# Nanobody mutations against a DUF4878 domain-containing protein

Target, a DUF4878 domain-containing protein from Chitinophagaceae: MKKIISASFLFLFLCACNENKVSEQEPEDQKTDLNAATDFIRYALDGNYDKARKMVVPDSVNRQTIDLFEWDYRNKRSPEEKRSYRESSIHILQSRHLNDSVTILTYSNSFRNTPDSLKVVRINGQWLIDMSYRFQPKDTTRK

Starting nanobody (both chains are numbered sequentially): QVQLVESGGGLVQPGRSLRLSCAASGYISLSAFAAWYRQAPGKQRELVASIDFLFPDNYADSVKGRFTISRDNGKNTVYLQMNSLKPEDTAVYYCNVFLKDYWGQGTQVTVSS

All structures and binding outcomes here are computed predictions, not assay results.

## Y27G and P56F

The nanobody's Y27, in CDR1, grazes target R134, F135 and Q136. Its P56, in CDR2, rests on target Y85 and F111, with a backbone hydrogen bond to R77. How does this mutant fare compared with the parent sequence, the best design so far?

Prediction: It fares far worse, with no reliable binding pose. Both mutations can free up the backbone, which may unsettle the loops in this parent.

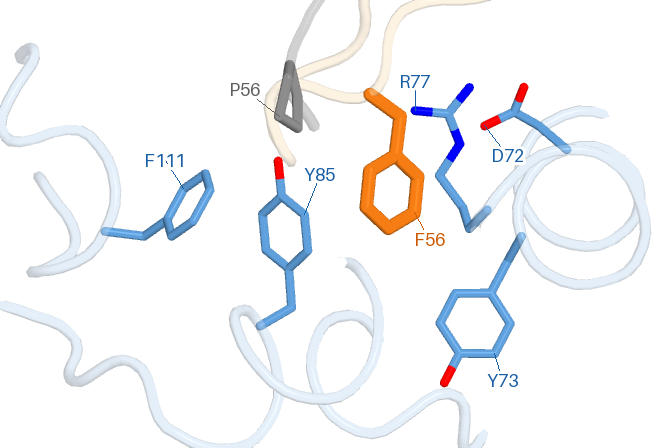
P56F near target Y73, R77, Y85 and F111, with the old side chain gray, the new one orange and target residues blue. The close-ups each come from a single predicted structure, whose polar contacts are dashed; some don't hold up in repeat predictions, and the text doesn't count them.

## D52N, L54N and N58R

In CDR2, D52 contacts target F69, L54 lies against target L45 and F69, and N58 hydrogen-bonds to target D72. Is binding tightened or loosened?

Prediction: Greatly loosened, by the look of it, and no dependable pose emerges. Asparagine at 54 probably suits its greasy neighbors poorly, though the other mutations may contribute.

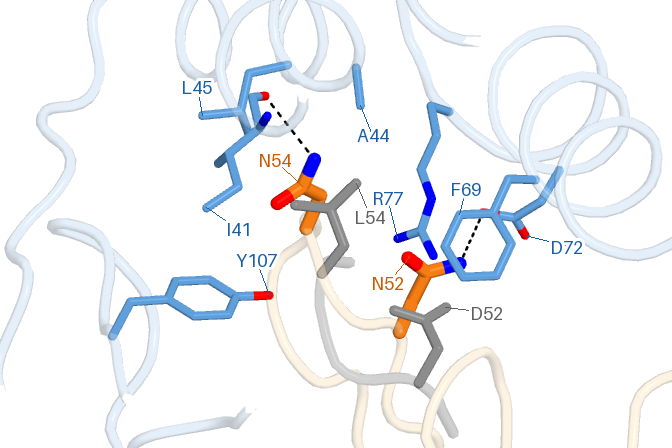
L54N and D52N near target L45, F69, D72 and Y107.

## I28D, S29Q, F33I and F53Y

In CDR1, I28 and S29 brush target R134, while F33 leans on target L68 and F69. CDR2's F53 nestles among target F40, F69, Y107, D116, L118 and M131, with backbone hydrogen bonds to Y107 and R112. Better binder, worse binder, or equivalent?

Prediction: Worse binder, with an uncertain placement. Tyrosine's hydroxyl may be unwelcome in the largely nonpolar pocket around 53, but no mutation is isolated.

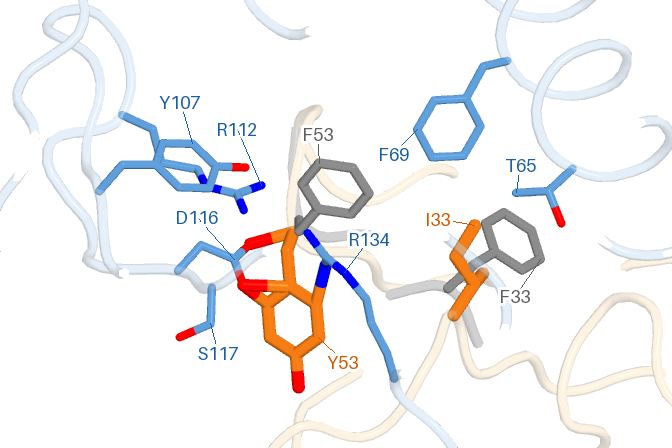
F53Y and F33I near target F69, Y107, R112 and D116.

## F33R, F53W, L54R and D57Y

The nanobody's F33, F53 and L54 all meet target F69, while its D57 skims target R77. Do these mutations undermine what the parent sequence does well?

Prediction: Yes, severely, leaving no trustworthy pose. The arginines bring charge to a hydrophobic surface, and tryptophan may overfill the pocket at 53.

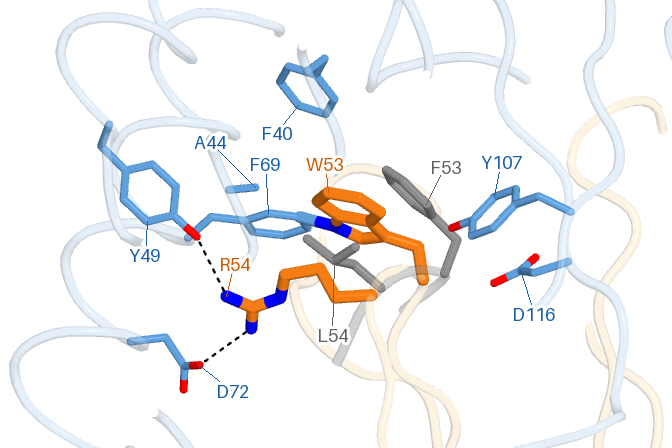
F53W and L54R near target F40, A44, F69 and Y107.

## S29A, L54F and P56W

The nanobody's S29 lightly touches target R134, its L54 meets target L45 and F69, and its P56 sits against target Y85 and F111. Do the mutations weaken or strengthen binding?

Prediction: They weaken it greatly, and the model finds no convincing placement. Enlarging both 54 and 56 may crowd CDR2 as this parent holds it.

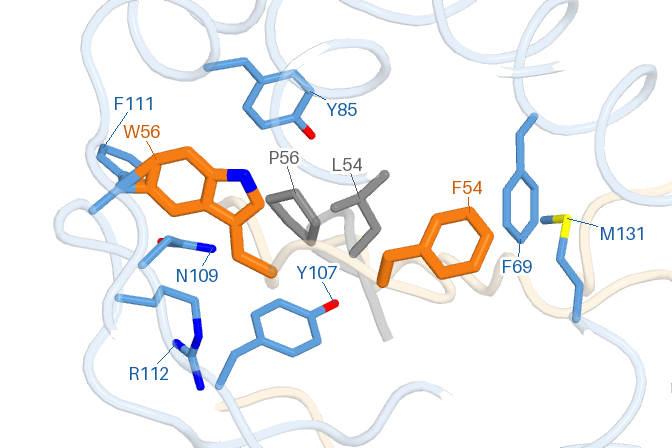
L54F and P56W near target F69, Y85, Y107 and F111.

## I28V, L30I, F33Y and F55G

In CDR1, I28 grazes target R134, L30 has no lasting contact, and F33 meets target L68 and F69. CDR2's F55 lies among target L45, F69, Y73, R77 and Y85. Is this mutant a stronger binder?

Prediction: No, it is a weaker binder, without a settled pose. Removing the ring at 55 plausibly empties an aromatic-rich site, although the CDR1 changes could also matter.

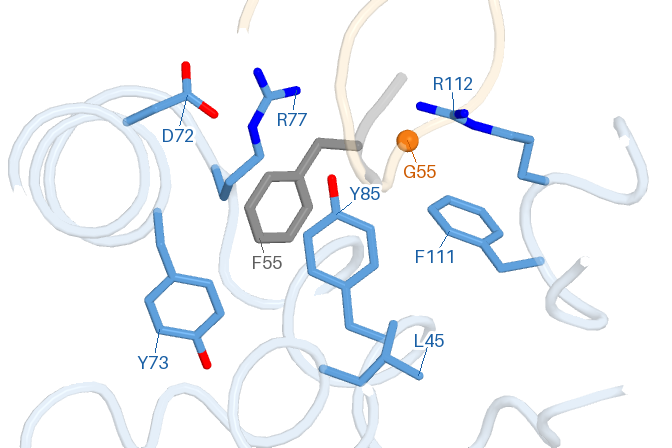
F55G near target L45, Y73, R77 and Y85.

## L54F and F98G

The nanobody's L54 contacts target L45 and F69. Its F98, in CDR3, lies along target Q64, T65 and L68. How does the mutant compare with the parent sequence?

Prediction: It fares far worse, and its position on the target is unresolved. Adding bulk in CDR2 while removing a CDR3 contact may not suit this parent, but the cause is unclear.

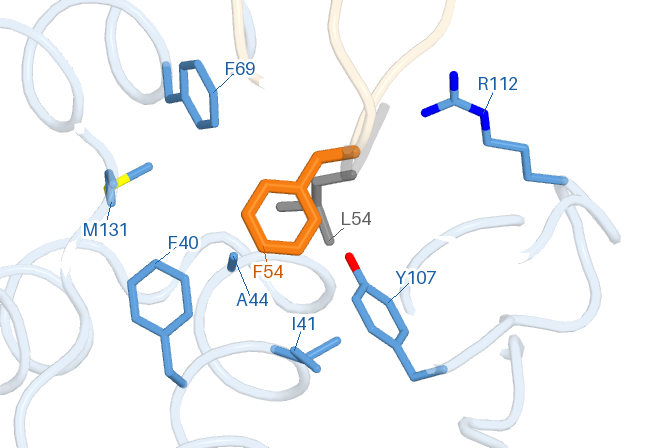
L54F near target I41, A44, F69 and Y107.

## S29Q and L54V

The nanobody's S29 only brushes target R134, whereas its L54 presses against target L45 and F69. Does binding tighten or loosen?

Prediction: It appears to loosen sharply, with no credible pose. Valine is hydrophobic but shorter than leucine and may fail to reach these partners. An effect of S29Q cannot be excluded.

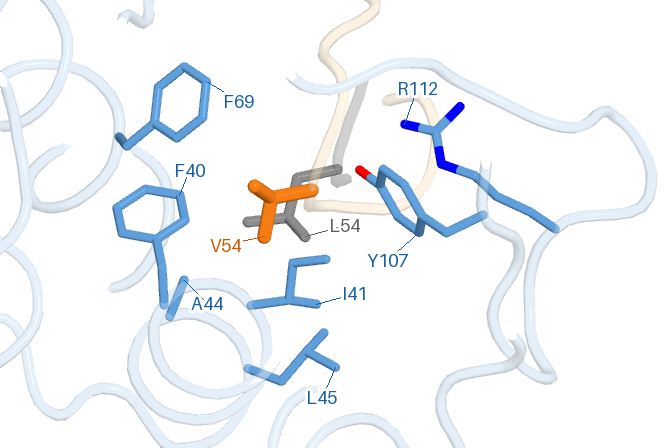
L54V near target I41, L45, F69 and Y107.

## F55G, F98G and L99F

The nanobody's F55 occupies the site around target Y73 and Y85. In CDR3, F98 contacts target Q64, T65 and L68, and L99 touches target V61. Is the mutant better, worse, or equivalent?

Prediction: A far worse binder, lacking a reliable pose. Losing both rings removes considerable contact surface, which phenylalanine at 99 apparently cannot replace.

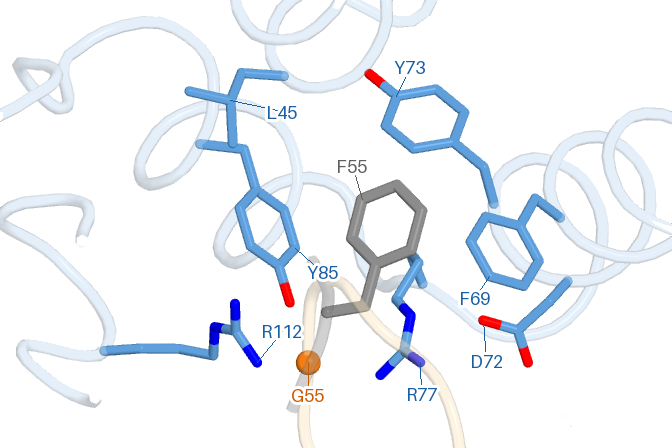
F55G near target L45, F69, Y73 and Y85.

## F33W and N58D

The nanobody's F33 rests on target L68 and F69, and its N58 hydrogen-bonds to target D72. Does this pair undermine the parent sequence's binding?

Prediction: Yes, it does, and the pose becomes uncertain. Aspartate at 58 could repel target D72, and tryptophan may be too bulky at 33.

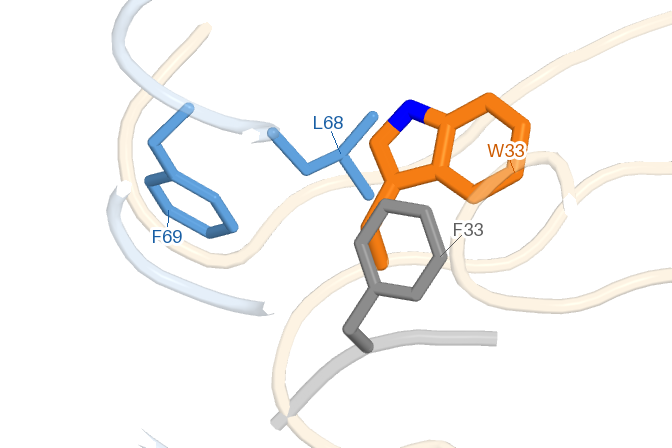
F33W near target L68 and F69.

## S29N, D52W and F98G

The nanobody's S29 skims target R134, its D52 meets target F69, and its F98 lies against target Q64, T65 and L68. Is binding weakened or strengthened?

Prediction: Strengthened, so this mutant becomes the parent sequence. W52 spreads across target L68, F69 and D72, with a backbone hydrogen bond to R112. N29 hydrogen-bonds to the backbone of target M131 and S132 and contacts S132 and Y133. G98 only grazes target Q64 and L68. Elsewhere, L54 reaches target Y107, and D57 forms a salt bridge with target R112.

Tryptophan probably suits this nonpolar helix face better than aspartate, while asparagine's amide can pair with exposed backbone. Those gains may offset the ring lost at 98, though no mutation earns the credit alone.

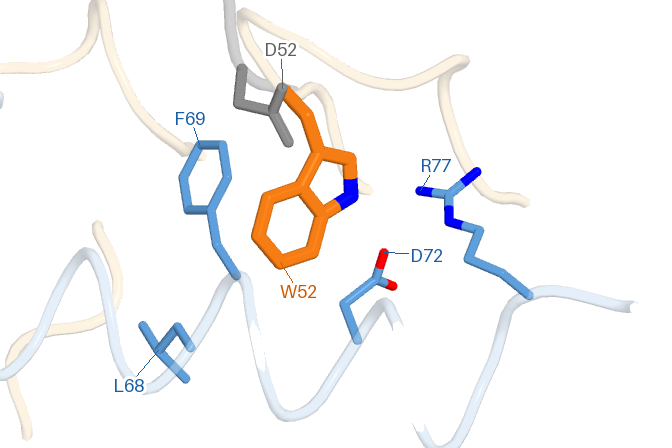
D52W near target L68, F69, D72 and R77.

## A32L, F33W, W52L and F53W

In CDR1, A32 brushes target T65, F69 and M131, and F33 touches target L68. In CDR2, W52 covers target L68, F69 and D72, while F53 fills the pocket by target F40, Y107 and L118. Is this a stronger binder?

Prediction: No, it is much weaker, with no dependable placement. Shrinking 52 may sacrifice coverage of the helix, while enlarging the others may cause crowding.

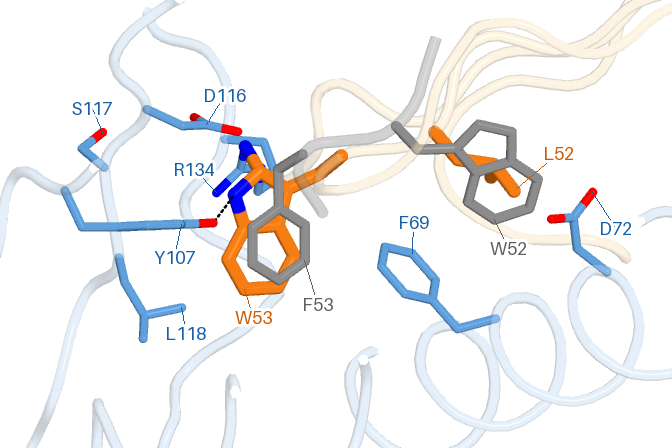
F53W and W52L near target F69, D72, Y107 and L118.

## F33Y and G98K

The nanobody's F33 leans on target L68, and its G98 makes faint contact with target Q64 and L68. How does this mutant fare against the target?

Prediction: It fares worse than the parent sequence. Y33 keeps the contact with target L68, which K98 just brushes. Such small contact changes do not explain the decline, though added polarity beside a leucine could be costly.

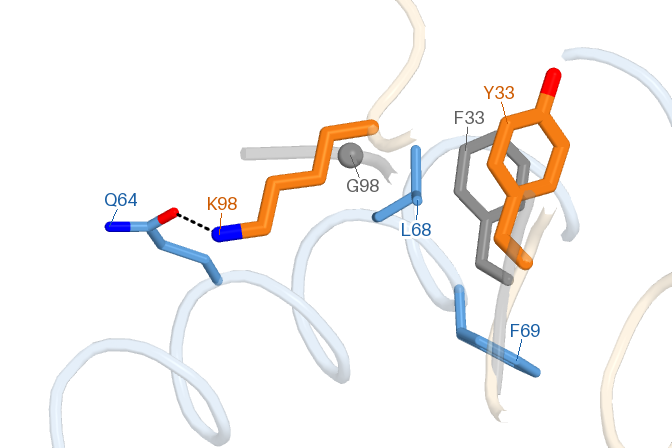
F33Y and G98K near target Q64, L68 and F69.

## S31R, I51N, L54T and L99Y

The nanobody's S31 hydrogen-bonds to the backbone of target Y133, and its I51 grazes target R112. L54 sits among target I41, F69 and Y107, while L99 meets target Q64. Is binding tightened or loosened?

Prediction: Much loosened, it seems, with no convincing pose. Threonine may be too small and polar at 54, and arginine may disrupt the hydrogen bond at 31.

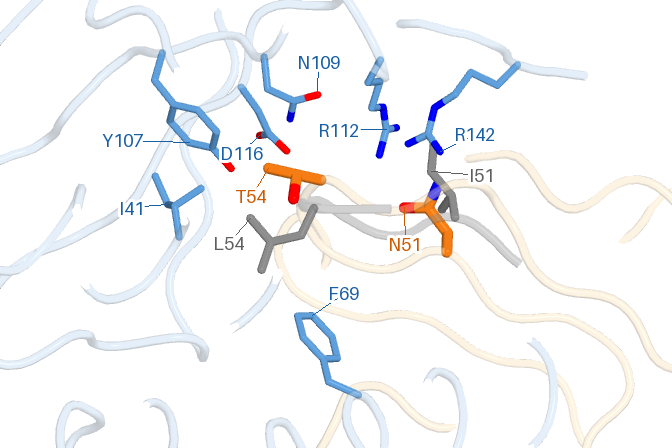
L54T and I51N near target I41, F69, Y107 and R112.

## S31D and G98K

CDR1's S31 bonds to the backbone of target Y133, while CDR3's G98 skims target Q64 and L68. Do these mutations give a better, worse, or equivalent binder?

Prediction: A far worse binder, whose pose is unresolved. G98K with F33Y costs less, which casts suspicion on S31D. Aspartate cannot normally donate a hydrogen bond as serine's hydroxyl can.

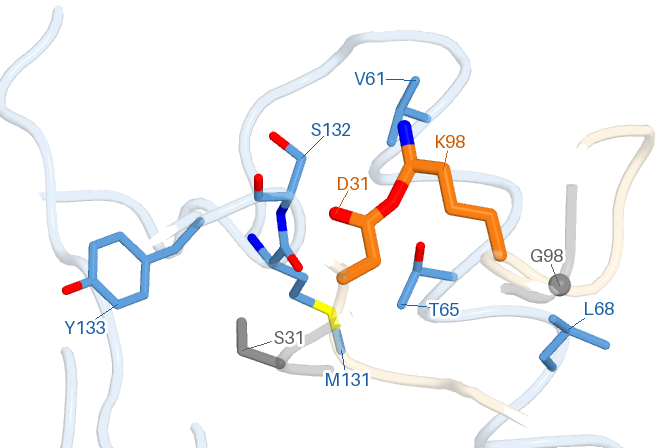
S31D and G98K, with the mutant laid onto the parent's pose, near target Q64, L68, S132 and Y133.

## L30V, A32V, F53M and P56F

In CDR1, L30 has no stable contact, and A32 brushes target T65, F69 and M131. In CDR2, F53 contacts target F40, F69, Y107, L118 and M131, with a backbone hydrogen bond to Y107. P56 rests on target Y85 and F111, its backbone bonding to R77. Do these mutations undermine the parent sequence?

Prediction: No, they build on it substantially, and the mutant becomes the new parent. The pose shifts. F56 settles among target L45, F69, Y73, R77 and Y85, the site F55 holds in the starting design. M53 contacts target F40 and F69, V32 meets target M131 and Y133, and V30 makes no lasting contact.

The nanobody's Y27 and N29 gain backbone-to-backbone hydrogen bonds with target F135 and Y133, respectively, and N29 also touches F135. Contacts of N29 with target S132, F33 with target L68 and L54 with target I41 disappear.

Flexible methionine may let CDR2 reseat while valine fills space beside CDR1. Since P56F fares badly alongside Y27G in the starting design, its value probably depends on the accompanying residues.

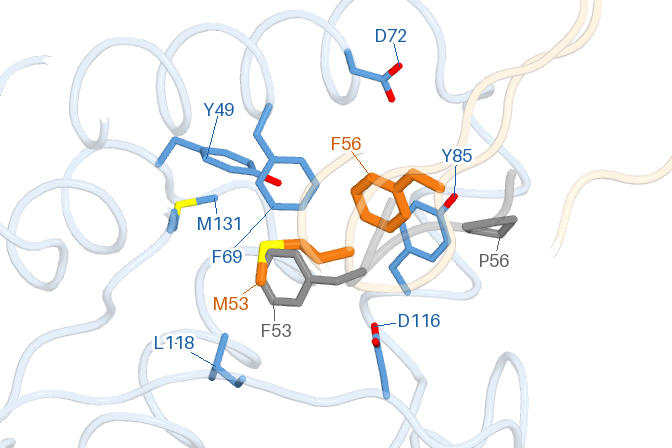
F53M and P56F near target F69, Y85, L118 and M131.

## Y27G and L54F

The nanobody's Y27 touches target P137 and forms a backbone-to-backbone hydrogen bond with F135. Its L54 contacts target L45, F69 and Y107, with a backbone hydrogen bond to D116. Do the mutations weaken or strengthen binding?

Prediction: They strengthen it, and both are kept. G27 retains the bond to target F135, which needs no side chain. F54 preserves leucine's contacts and adds target I41 and A44. Meanwhile, F56 trades target Y73 for F111.

The larger ring probably fills this hydrophobic site more completely, though its effect is not isolated. Both mutations appear in earlier, poorer mutants, so the shifted pose may be what accommodates them.

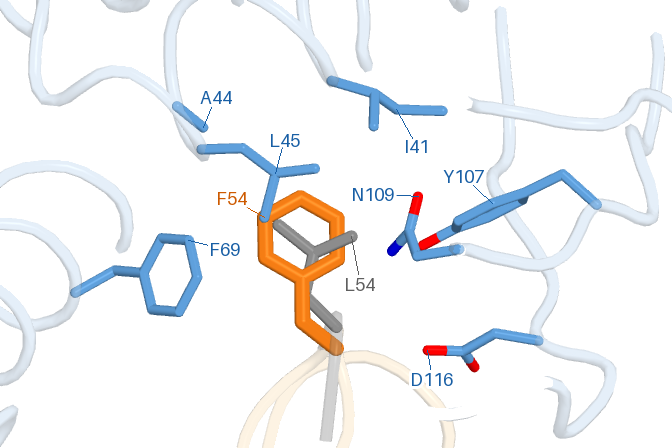
L54F near target I41, A44, L45, F69 and Y107.

## The final design

The best design overall carries Y27G, S29N, L30V, A32V, D52W, F53M, L54F, P56F and F98G. It has a confidently modelled interface and is predicted to bind far better than the starting nanobody.

Final sequence: QVQLVESGGGLVQPGRSLRLSCAASGGINVSVFAAWYRQAPGKQRELVASIWMFFFDNYADSVKGRFTISRDNGKNTVYLQMNSLKPEDTAVYYCNVGLKDYWGQGTQVTVSS

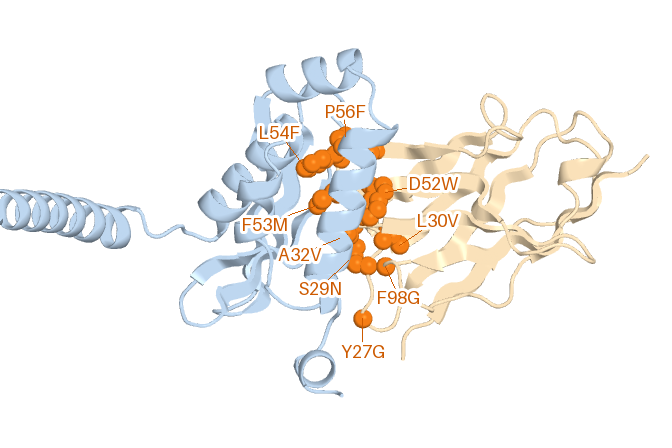
The whole final complex, with the target pale blue, the nanobody pale orange and side chains that differ from the start as orange spheres.

## What this target wants from a binder

The predictions favor a hydrophobic CDR2 gathered around target F69. Tryptophan at 52 covers the helix, flexible methionine at 53 reaches target F40, and phenylalanine at 54 fills the site by target I41, A44, L45 and Y107. Phenylalanine at 55 ends up along target R112, T114, P115 and D116, while phenylalanine at 56 meets target R77, Y85 and F111.

Polar partners border this core. The nanobody's N58 hydrogen-bonds to target D72 and R77, and framework R71 and N73 engage target D116. In CDR1, the models favor a backbone bond from 27 to target F135 and a compact valine at 32 against target M131 and Y133. CDR3 adds L99 against target T65 and L68, and Y102 bonding to target R134.

The predictions discourage short, polar or charged residues at 54, tyrosine or tryptophan at 53, glycine at 55, charge at 31 or 58, lysine at 98, and replacing F33. Each warning comes from combined mutations and is tentative. Aromatic rings at 54 and 56 are favored only once CDR1 and the rest of CDR2 have changed, so a mutation that fares poorly in one parent can merit another try in the next.